A nanobody against a bacterial DUF2442 domain-containing protein

The starting design is a nanobody (VHH) modelled on a bacterial DUF2442 domain-containing protein. All structures and outcomes here are computed, not measured, and may not reflect real binding.

Target: MTTLQTEIQIAKAQNVTVTDDSLTVDLTDGRTISVPLAWYPRLVHSTPQERNNWRLIGNGEGIHWPDLDEDLSVEGLLLGRPSGESQRSFQRWLDERAQRSKQS

Starting nanobody: QVQLVETGGGLVQAGGSLRLSCATSGFIDNILVEGWYRQAPGKERELVASITSSGLTLYADSVKGRFTISRDNAKNTISLEMNSLKPDDTAVYYCNILYFEGGYINNWGQGTQVTVSS

Predicted structure:
Amino acid sequence: MTTLQTEIQIAKAQNVTVTDDSLTVDLTDGRTISVPLAWYPRLVHSTPQERNNWRLIGNGEGIHWPDLDEDLSVEGLLLGRPSGESQRSFQRWLDERAQRSKQS
Amino acid sequence: QVQLVETGGGLVQAGGSLRLSCATSGFIDNILVEGWYRQAPGKERELVASITSSGLTLYADSVKGRFTISRDNAKNTISLEMNSLKPDDTAVYYCNILYFEGGYINNWGQGTQVTVSS
Repeated sequence: MTTLQTEIQIAKAQNVTVTDDSLTVDLTDGRTISVPLAWYPRLVHSTPQERNNWRLIGNGEGIHWPDLDEDLSVEGLLLGRPSGESQRSFQRWLDERAQRSKQS
Repeated sequence: QVQLVETGGGLVQAGGSLRLSCATSGFIDNILVEGWYRQAPGKERELVASITSSGLTLYADSVKGRFTISRDNAKNTISLEMNSLKPDDTAVYYCNILYFEGGYINNWGQGTQVTVSS
């Protein structure tokens, strides 16, 4: 009998594509997962340069956007978990971005 | 479902001006940010201007000083005043809202063409 741990392929991200409406992640096990971009509201409200500037973390277990200070986990994607960012937190982030752009 | 309708696009000579308007259906009191994006052929859709629910504005560097976003809460509209237009501003312009209703919802208009000729 093969244990559950031995049979579970630990899926990791290898590529990320952000469009206007979706986030798509290619996994090392050959699957592609696509979720609504609004699951990650900071990605919706970003420049192409910011949303395309991603890097893999945890050897592909997670994805980080340095310009947005946003992380997501591959496990969370597989379980259908959107960002848990509160409206208050997101509104604060939006206002801070707008204020910084005026101070330049 | 919220519907967005853009108006005001068209053909204009370089150096000219246009004013885009976006009307939303119904009352929306949970909007976090509204904005204008544009997409030229072969390019990614990019944020041009946004206005937060608290009234703070943000502009792409390429349009600062030339474009102005404004909101009319009585008419449920946002507008983009575009001055000193350049051929590089040629694109389809989209109105966008990001609001919360049981989750974050990202909603787009159908787009309006702006063409700037030299």

Numbering runs sequentially along each chain, without an antibody scheme. CDR2 lies along the target helix bearing Gln91, Leu94, Asp95 and Ala98, while CDR1 meets target His45, Phe90 and Leu94. CDR3 covers target Ala38, Pro41, Val44, Gln87 and Phe90, and framework Arg45 forms a salt bridge with target Asp20. Each mutant is compared with the parent sequence, the best nanobody so far.

1. For Thr52→Phe, the predicted effect on binding is strongly unfavorable. In the parent, this CDR2 threonine rests on target Leu94 and hydrogen-bonds to Asp95. The mutant finds no reliable pose, probably because the ring crowds the helix and cannot make that bond.

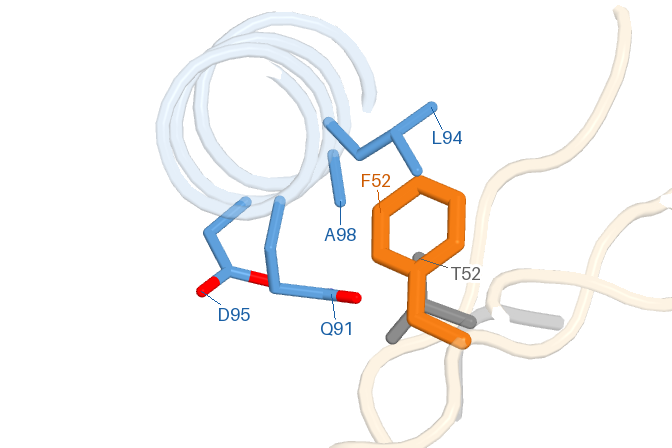
Thr52→Phe beside target Leu94 and Asp95, with the old side chain gray, the new one orange and target residues blue. Throughout, dashed lines are the polar contacts of just the one model drawn; the text counts only contacts that most of the models share.

2. Once Tyr104→Met is made, the modelled interaction is badly undermined. The CDR3 tyrosine lies against target Ala38, Pro41, Gln87 and Phe90 and hydrogen-bonds to the backbone of Glu85, Ser86 and Gln87. With methionine the placement becomes uncertain, suggesting that a flexible chain cannot replace the flat ring.

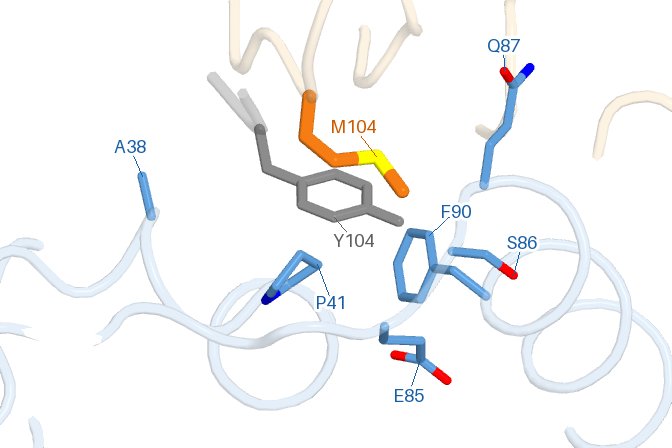
Tyr104→Met among target Ala38, Pro41, Gln87 and Phe90.

3. Thr52→Trp in the binder greatly weakens predicted binding. As with phenylalanine, no dependable pose replaces threonine's contacts with target Leu94 and Asp95. Room here appears limited.

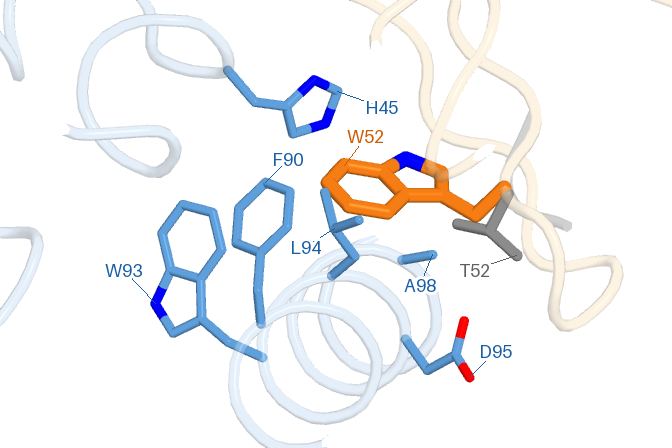
Thr52→Trp laid onto the parent's pose, near target Phe90, Leu94 and Asp95.

4. With Asn106→Leu in place, predicted binding rises. This CDR3 position gives up a hydrogen bond to the target's Asp20 backbone but stays against Val44, which plausibly prefers a nonpolar neighbor. The gain comes despite framework Tyr37, Glu44 and Glu46 losing contacts with target Val44, Asn52 and Pro48, respectively. Leu106 is carried forward.

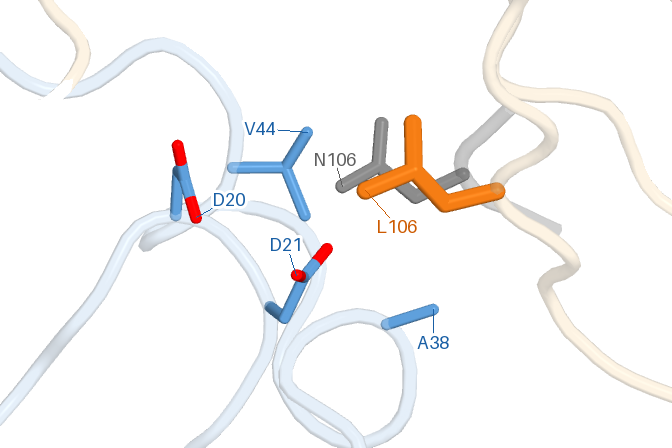
Asn106→Leu near target Asp20 and Val44.

5. The computed effect of Gly35→Asn is strongly unfavorable. Glycine only grazes target His45, whereas asparagine hydrogen-bonds to it, and binder Tyr37 regains its bond to the target's Val44 backbone. However, binder Leu98 comes off that valine, so the added side chain may disturb the packing nearby.

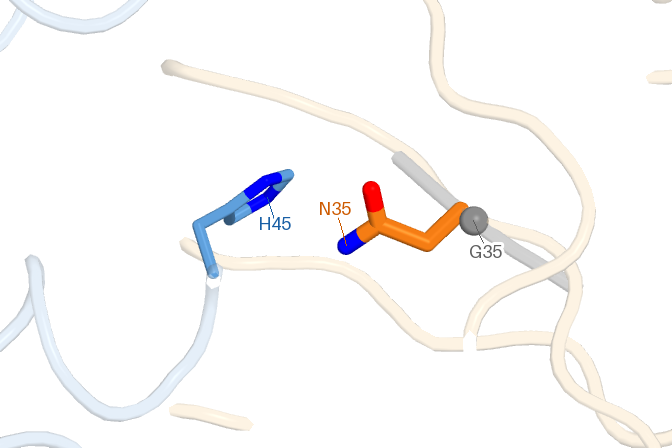
Gly35→Asn beside target His45.

6. Once Ile31→Gly, Leu56→Phe and Leu106→Val are made, the predicted interaction is much weaker. Position 31 loses its faint touch on target Gln91, Phe56 trades target Asp95 and Gln99 for His45, Arg97 and Ser101, and Val106 meets target Ala38 instead of Val44. The pose shifts, breaking binder Thr52's bond to target Asp95. No single substitution can be blamed.

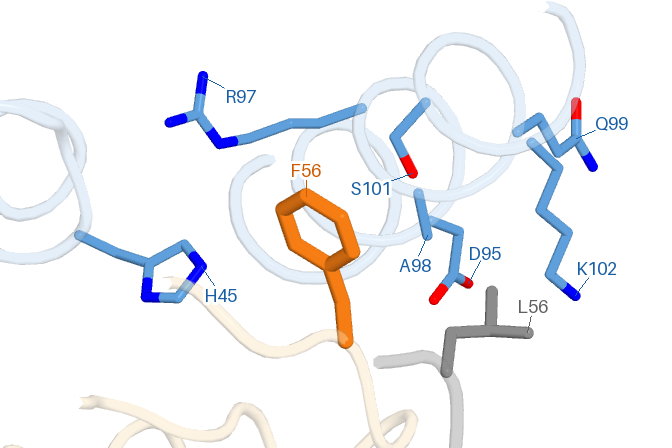
Leu56→Phe near target His45, Arg97, Ala98 and Ser101.

7. Together, Gly35→Glu, Ser53→Val and Leu98→Val sharply weaken predicted binding, leaving no credible pose. They put a charge beside target His45, remove the hydroxyl that bonds to target Gln91, and shorten the side chain covering target Val44 and Phe90. Any of these could be costly.

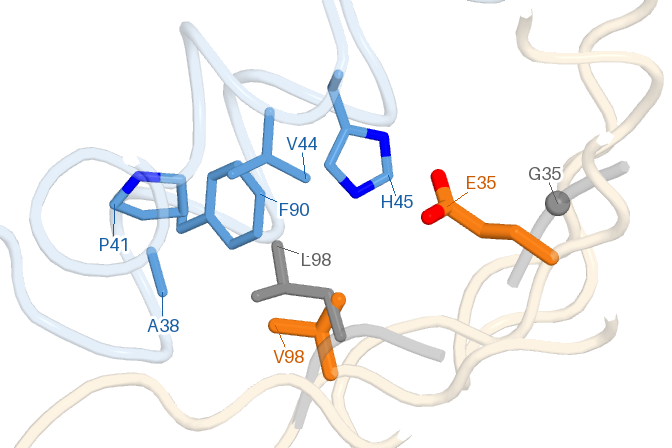
Leu98→Val and Gly35→Glu near target Val44, His45 and Phe90.

8. With Phe100→Tyr in place, predicted binding falls. Either ring lies against target Gln87 from CDR3, and the hydroxyl finds no hydrogen-bond partner on the target. The contacts do not explain the loss.

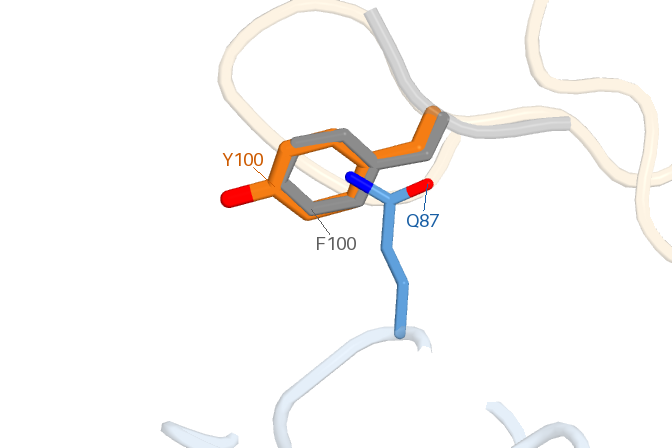
Phe100→Tyr against target Gln87.

9. For Thr52→His, Thr57→Lys and Tyr59→Asp in CDR2, the modelled effect is strongly unfavorable, and the docking is unresolved. In the parent, Thr57 only brushes target Ala98 and Lys102, and Tyr59 makes no lasting contact. Another ring at 52 is the natural suspect, though the new charges may contribute.

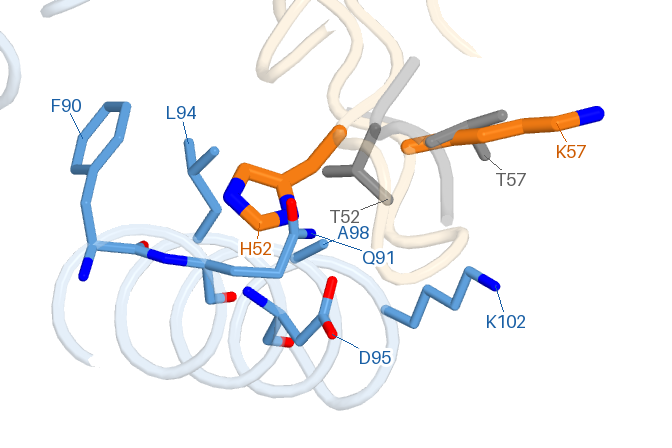
Thr52→His and Thr57→Lys laid onto the parent's pose, near target Leu94, Asp95 and Lys102.

10. Once Leu32→His, Thr52→Asn and Phe100→Asn are made, the computed interaction is severely undermined. Asn52 keeps the bond to target Asp95 but leaves Leu94, His32 abandons target Phe90 to hydrogen-bond with Gln87, and Asn100 stays on that glutamine. Binder Val33 also leaves target Leu94, and binder Tyr104 loses some backbone bonds. Collectively, polar contacts seem a poor exchange for hydrophobic cover.

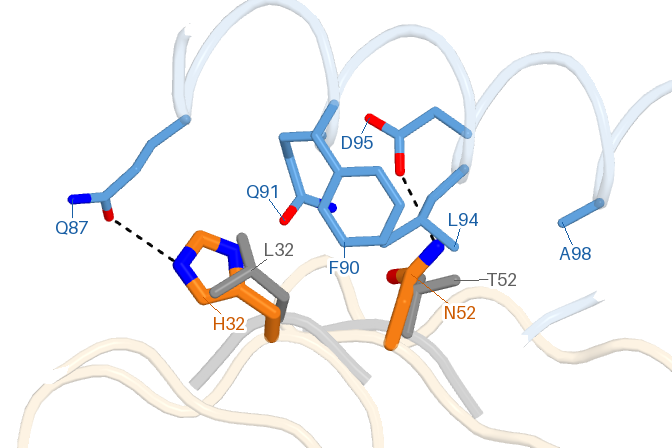
Leu32→His and Thr52→Asn near target Gln87, Phe90, Leu94 and Asp95.

11. Together, Ser54→Asn, Leu58→Ile and Tyr104→Phe strengthen predicted binding. Asn54 keeps serine's bond to target Asp95 and adds both packing and a backbone hydrogen bond at Leu94. Ile58 moves from target Arg97 and Ser101 to the His45–Thr47 loop. Phe104 loses the hydroxyl's backbone bonds but still fits against target Ala38, Pro41 and Phe90, suggesting that the ring is what matters. The pose shifts, with binder Thr52 leaving target Asp95 and gaining His45. The credit belongs to the set, and all three are carried forward.

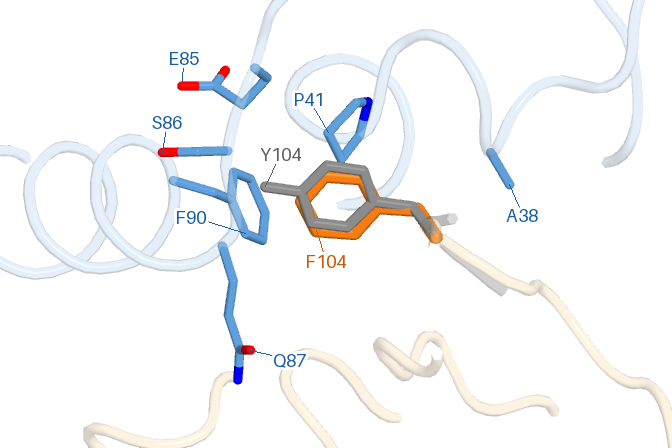
Tyr104→Phe among target Ala38, Pro41, Glu85, Ser86 and Phe90.

12. With Leu32→Ile, Leu56→Tyr and Phe104→Tyr in place, predicted binding falls. Ile32 still meets target Phe90, Tyr56 adds target His45 and Ser101, and Tyr104 recovers its backbone bonds. Meanwhile binder Asn54 loses its hold on target Leu94, which may outweigh those gains.

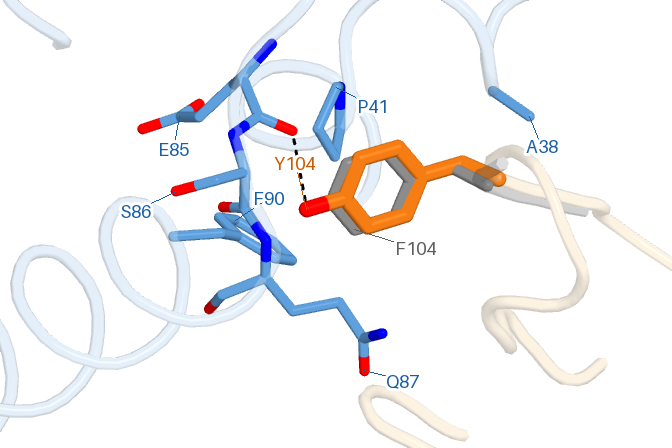
Phe104→Tyr beside target Glu85, Ser86, Gln87 and Phe90.

13. The predicted effect of Ile58→Leu is essentially neutral. Both isomers lie against target His45, Ser46 and Thr47, so the earlier improvement probably owes little to isoleucine itself. The parent sequence keeps Ile58.

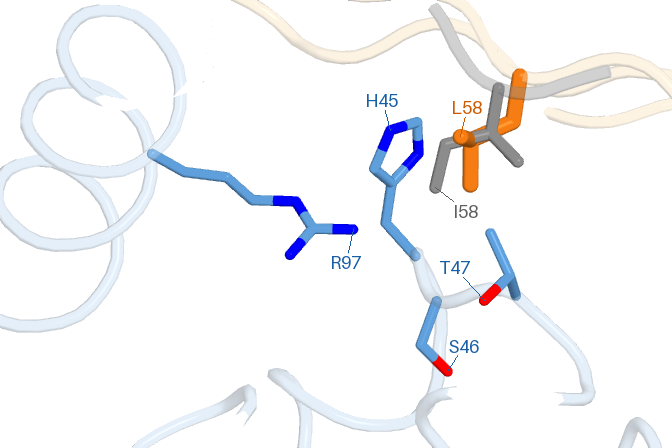
Ile58→Leu against target His45, Ser46 and Thr47.

14. Once Leu56→Tyr, Ile58→Thr and Ile105→Val are made, the modelled interaction weakens. Tyr56 leaves target Arg97 and hydrogen-bonds to Ser101, while position 105 still only skims target Ala38. Thr58 lets go of the target's His45–Thr47 loop, binder Ser50 and Thr52 lose His45, and Thr52 also loses target Leu94. New contacts from binder Val33 and Tyr37 apparently cannot compensate for the loosened CDR2.

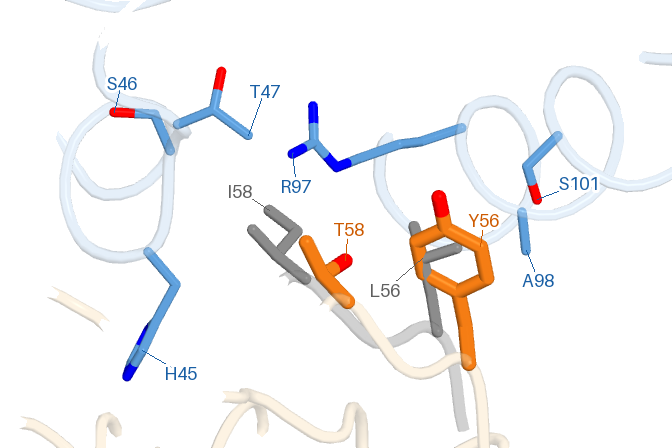
Leu56→Tyr and Ile58→Thr near target His45, Thr47, Arg97 and Ser101.

15. Leu32→Met, Asn54→Asp and Phe104→Ile together greatly weaken predicted binding, and no convincing pose remains. Met32 replaces a leucine on target Phe90, Asp54 brings a negative charge toward target Asp95, and Ile104 removes the ring beside target Pro41. Repulsion and the missing ring are both plausible causes.

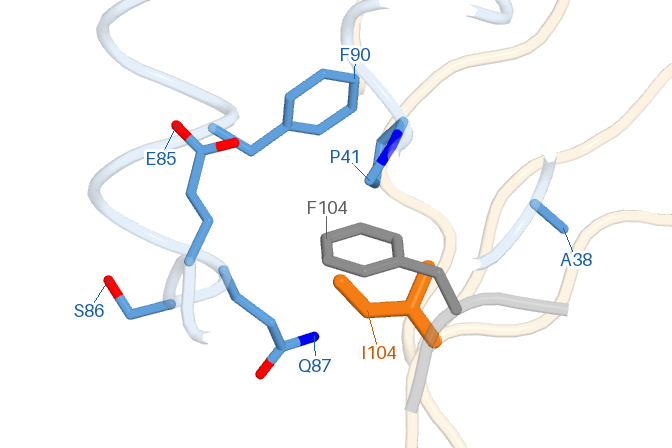
Phe104→Ile among target Ala38, Pro41 and Phe90.

16. With Ile58→Leu, Phe100→Trp and Leu106→Asp in place, predicted binding drops steeply and the pose is undefined. Leu58 was harmless alone, which points to the other two. Tryptophan may be too large at target Gln87, and aspartate may be repelled by target Asp20 and Asp21, which Leu106 lightly touches.

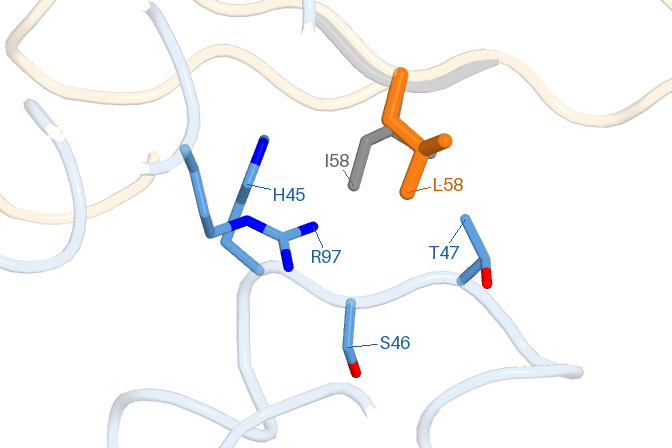
Ile58→Leu laid onto the parent's pose, beside target His45, Ser46 and Thr47.

17. For Leu106→Tyr, the computed effect is strongly unfavorable. Tyrosine presses on target Ala38 and Val44, where leucine now sits loosely. Binder Leu98, Phe104 and Trp108 lose packing on target Ala38, Glu85 and Asp21, respectively, as though the ring wedges its neighbors away.

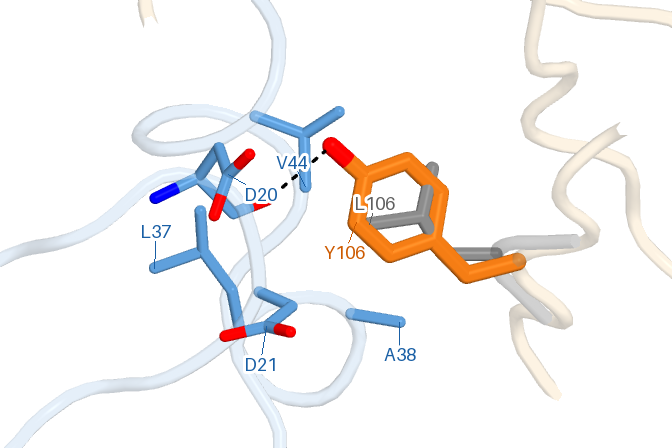
Leu106→Tyr near target Asp21, Ala38 and Val44.

18. Once Glu101→Asp is made, the predicted interaction is about the same. Neither acid at this CDR3 position makes a persistent target contact, so shortening it presumably matters little. Glu101 stays.

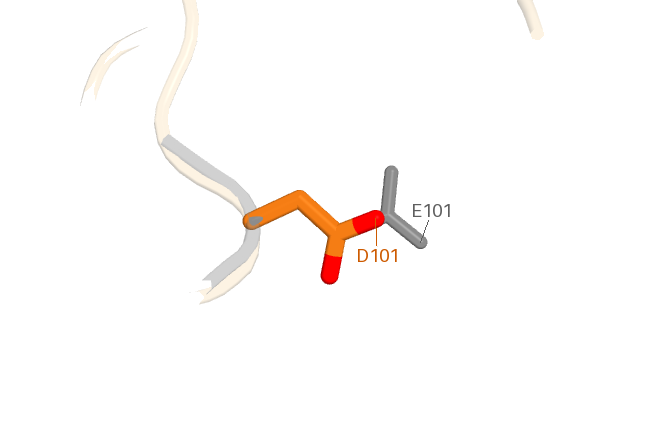
Glu101→Asp, with no target residue close enough to be drawn.

The best design overall is mutant 11, which differs from the start by Ser54→Asn, Leu58→Ile, Tyr104→Phe and Asn106→Leu. Its interface is confidently modelled, and it is predicted to bind far better than the starting nanobody.

Final nanobody: QVQLVETGGGLVQAGGSLRLSCATSGFIDNILVEGWYRQAPGKERELVASITSNGLTIYADSVKGRFTISRDNAKNTISLEMNSLKPDDTAVYYCNILYFEGGFILNWGQGTQVTVSS

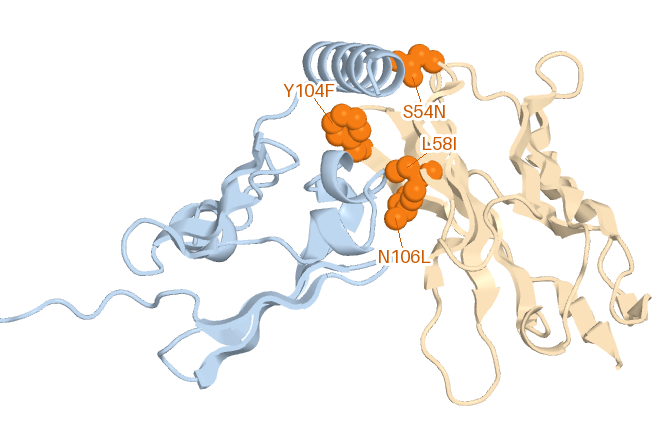
The final complex, with the target pale blue, the binder pale orange and side chains that differ from the start as orange spheres.

The predictions favor hydrophobic cover over the target's Ala38, Pro41, Val44 and Phe90, supplied by binder Leu32, Val33, Leu98 and an aromatic ring at 104. Binder 106 does best as leucine, and 100 as phenylalanine against target Gln87. Along the target's Gln91–Ala98 helix, the favored CDR2 has a small threonine at 52, neutral hydrogen-bonding Ser53 and Asn54, and leucine at 56. Either leucine or isoleucine at 58 covers the target's His45 loop, while framework Arg45 and Trp108 engage target Asp20 and Asp21.

The predictions argue against rings at binder 52 or 106, replacing Gly35, and losing the ring at 104. Less certainly, since these came only in combinations, they disfavor aromatics at 56 and acids at 54 or 106, near the target's aspartates. Extra hydrogen bonds repeatedly fail to pay off when the surrounding packing is lost.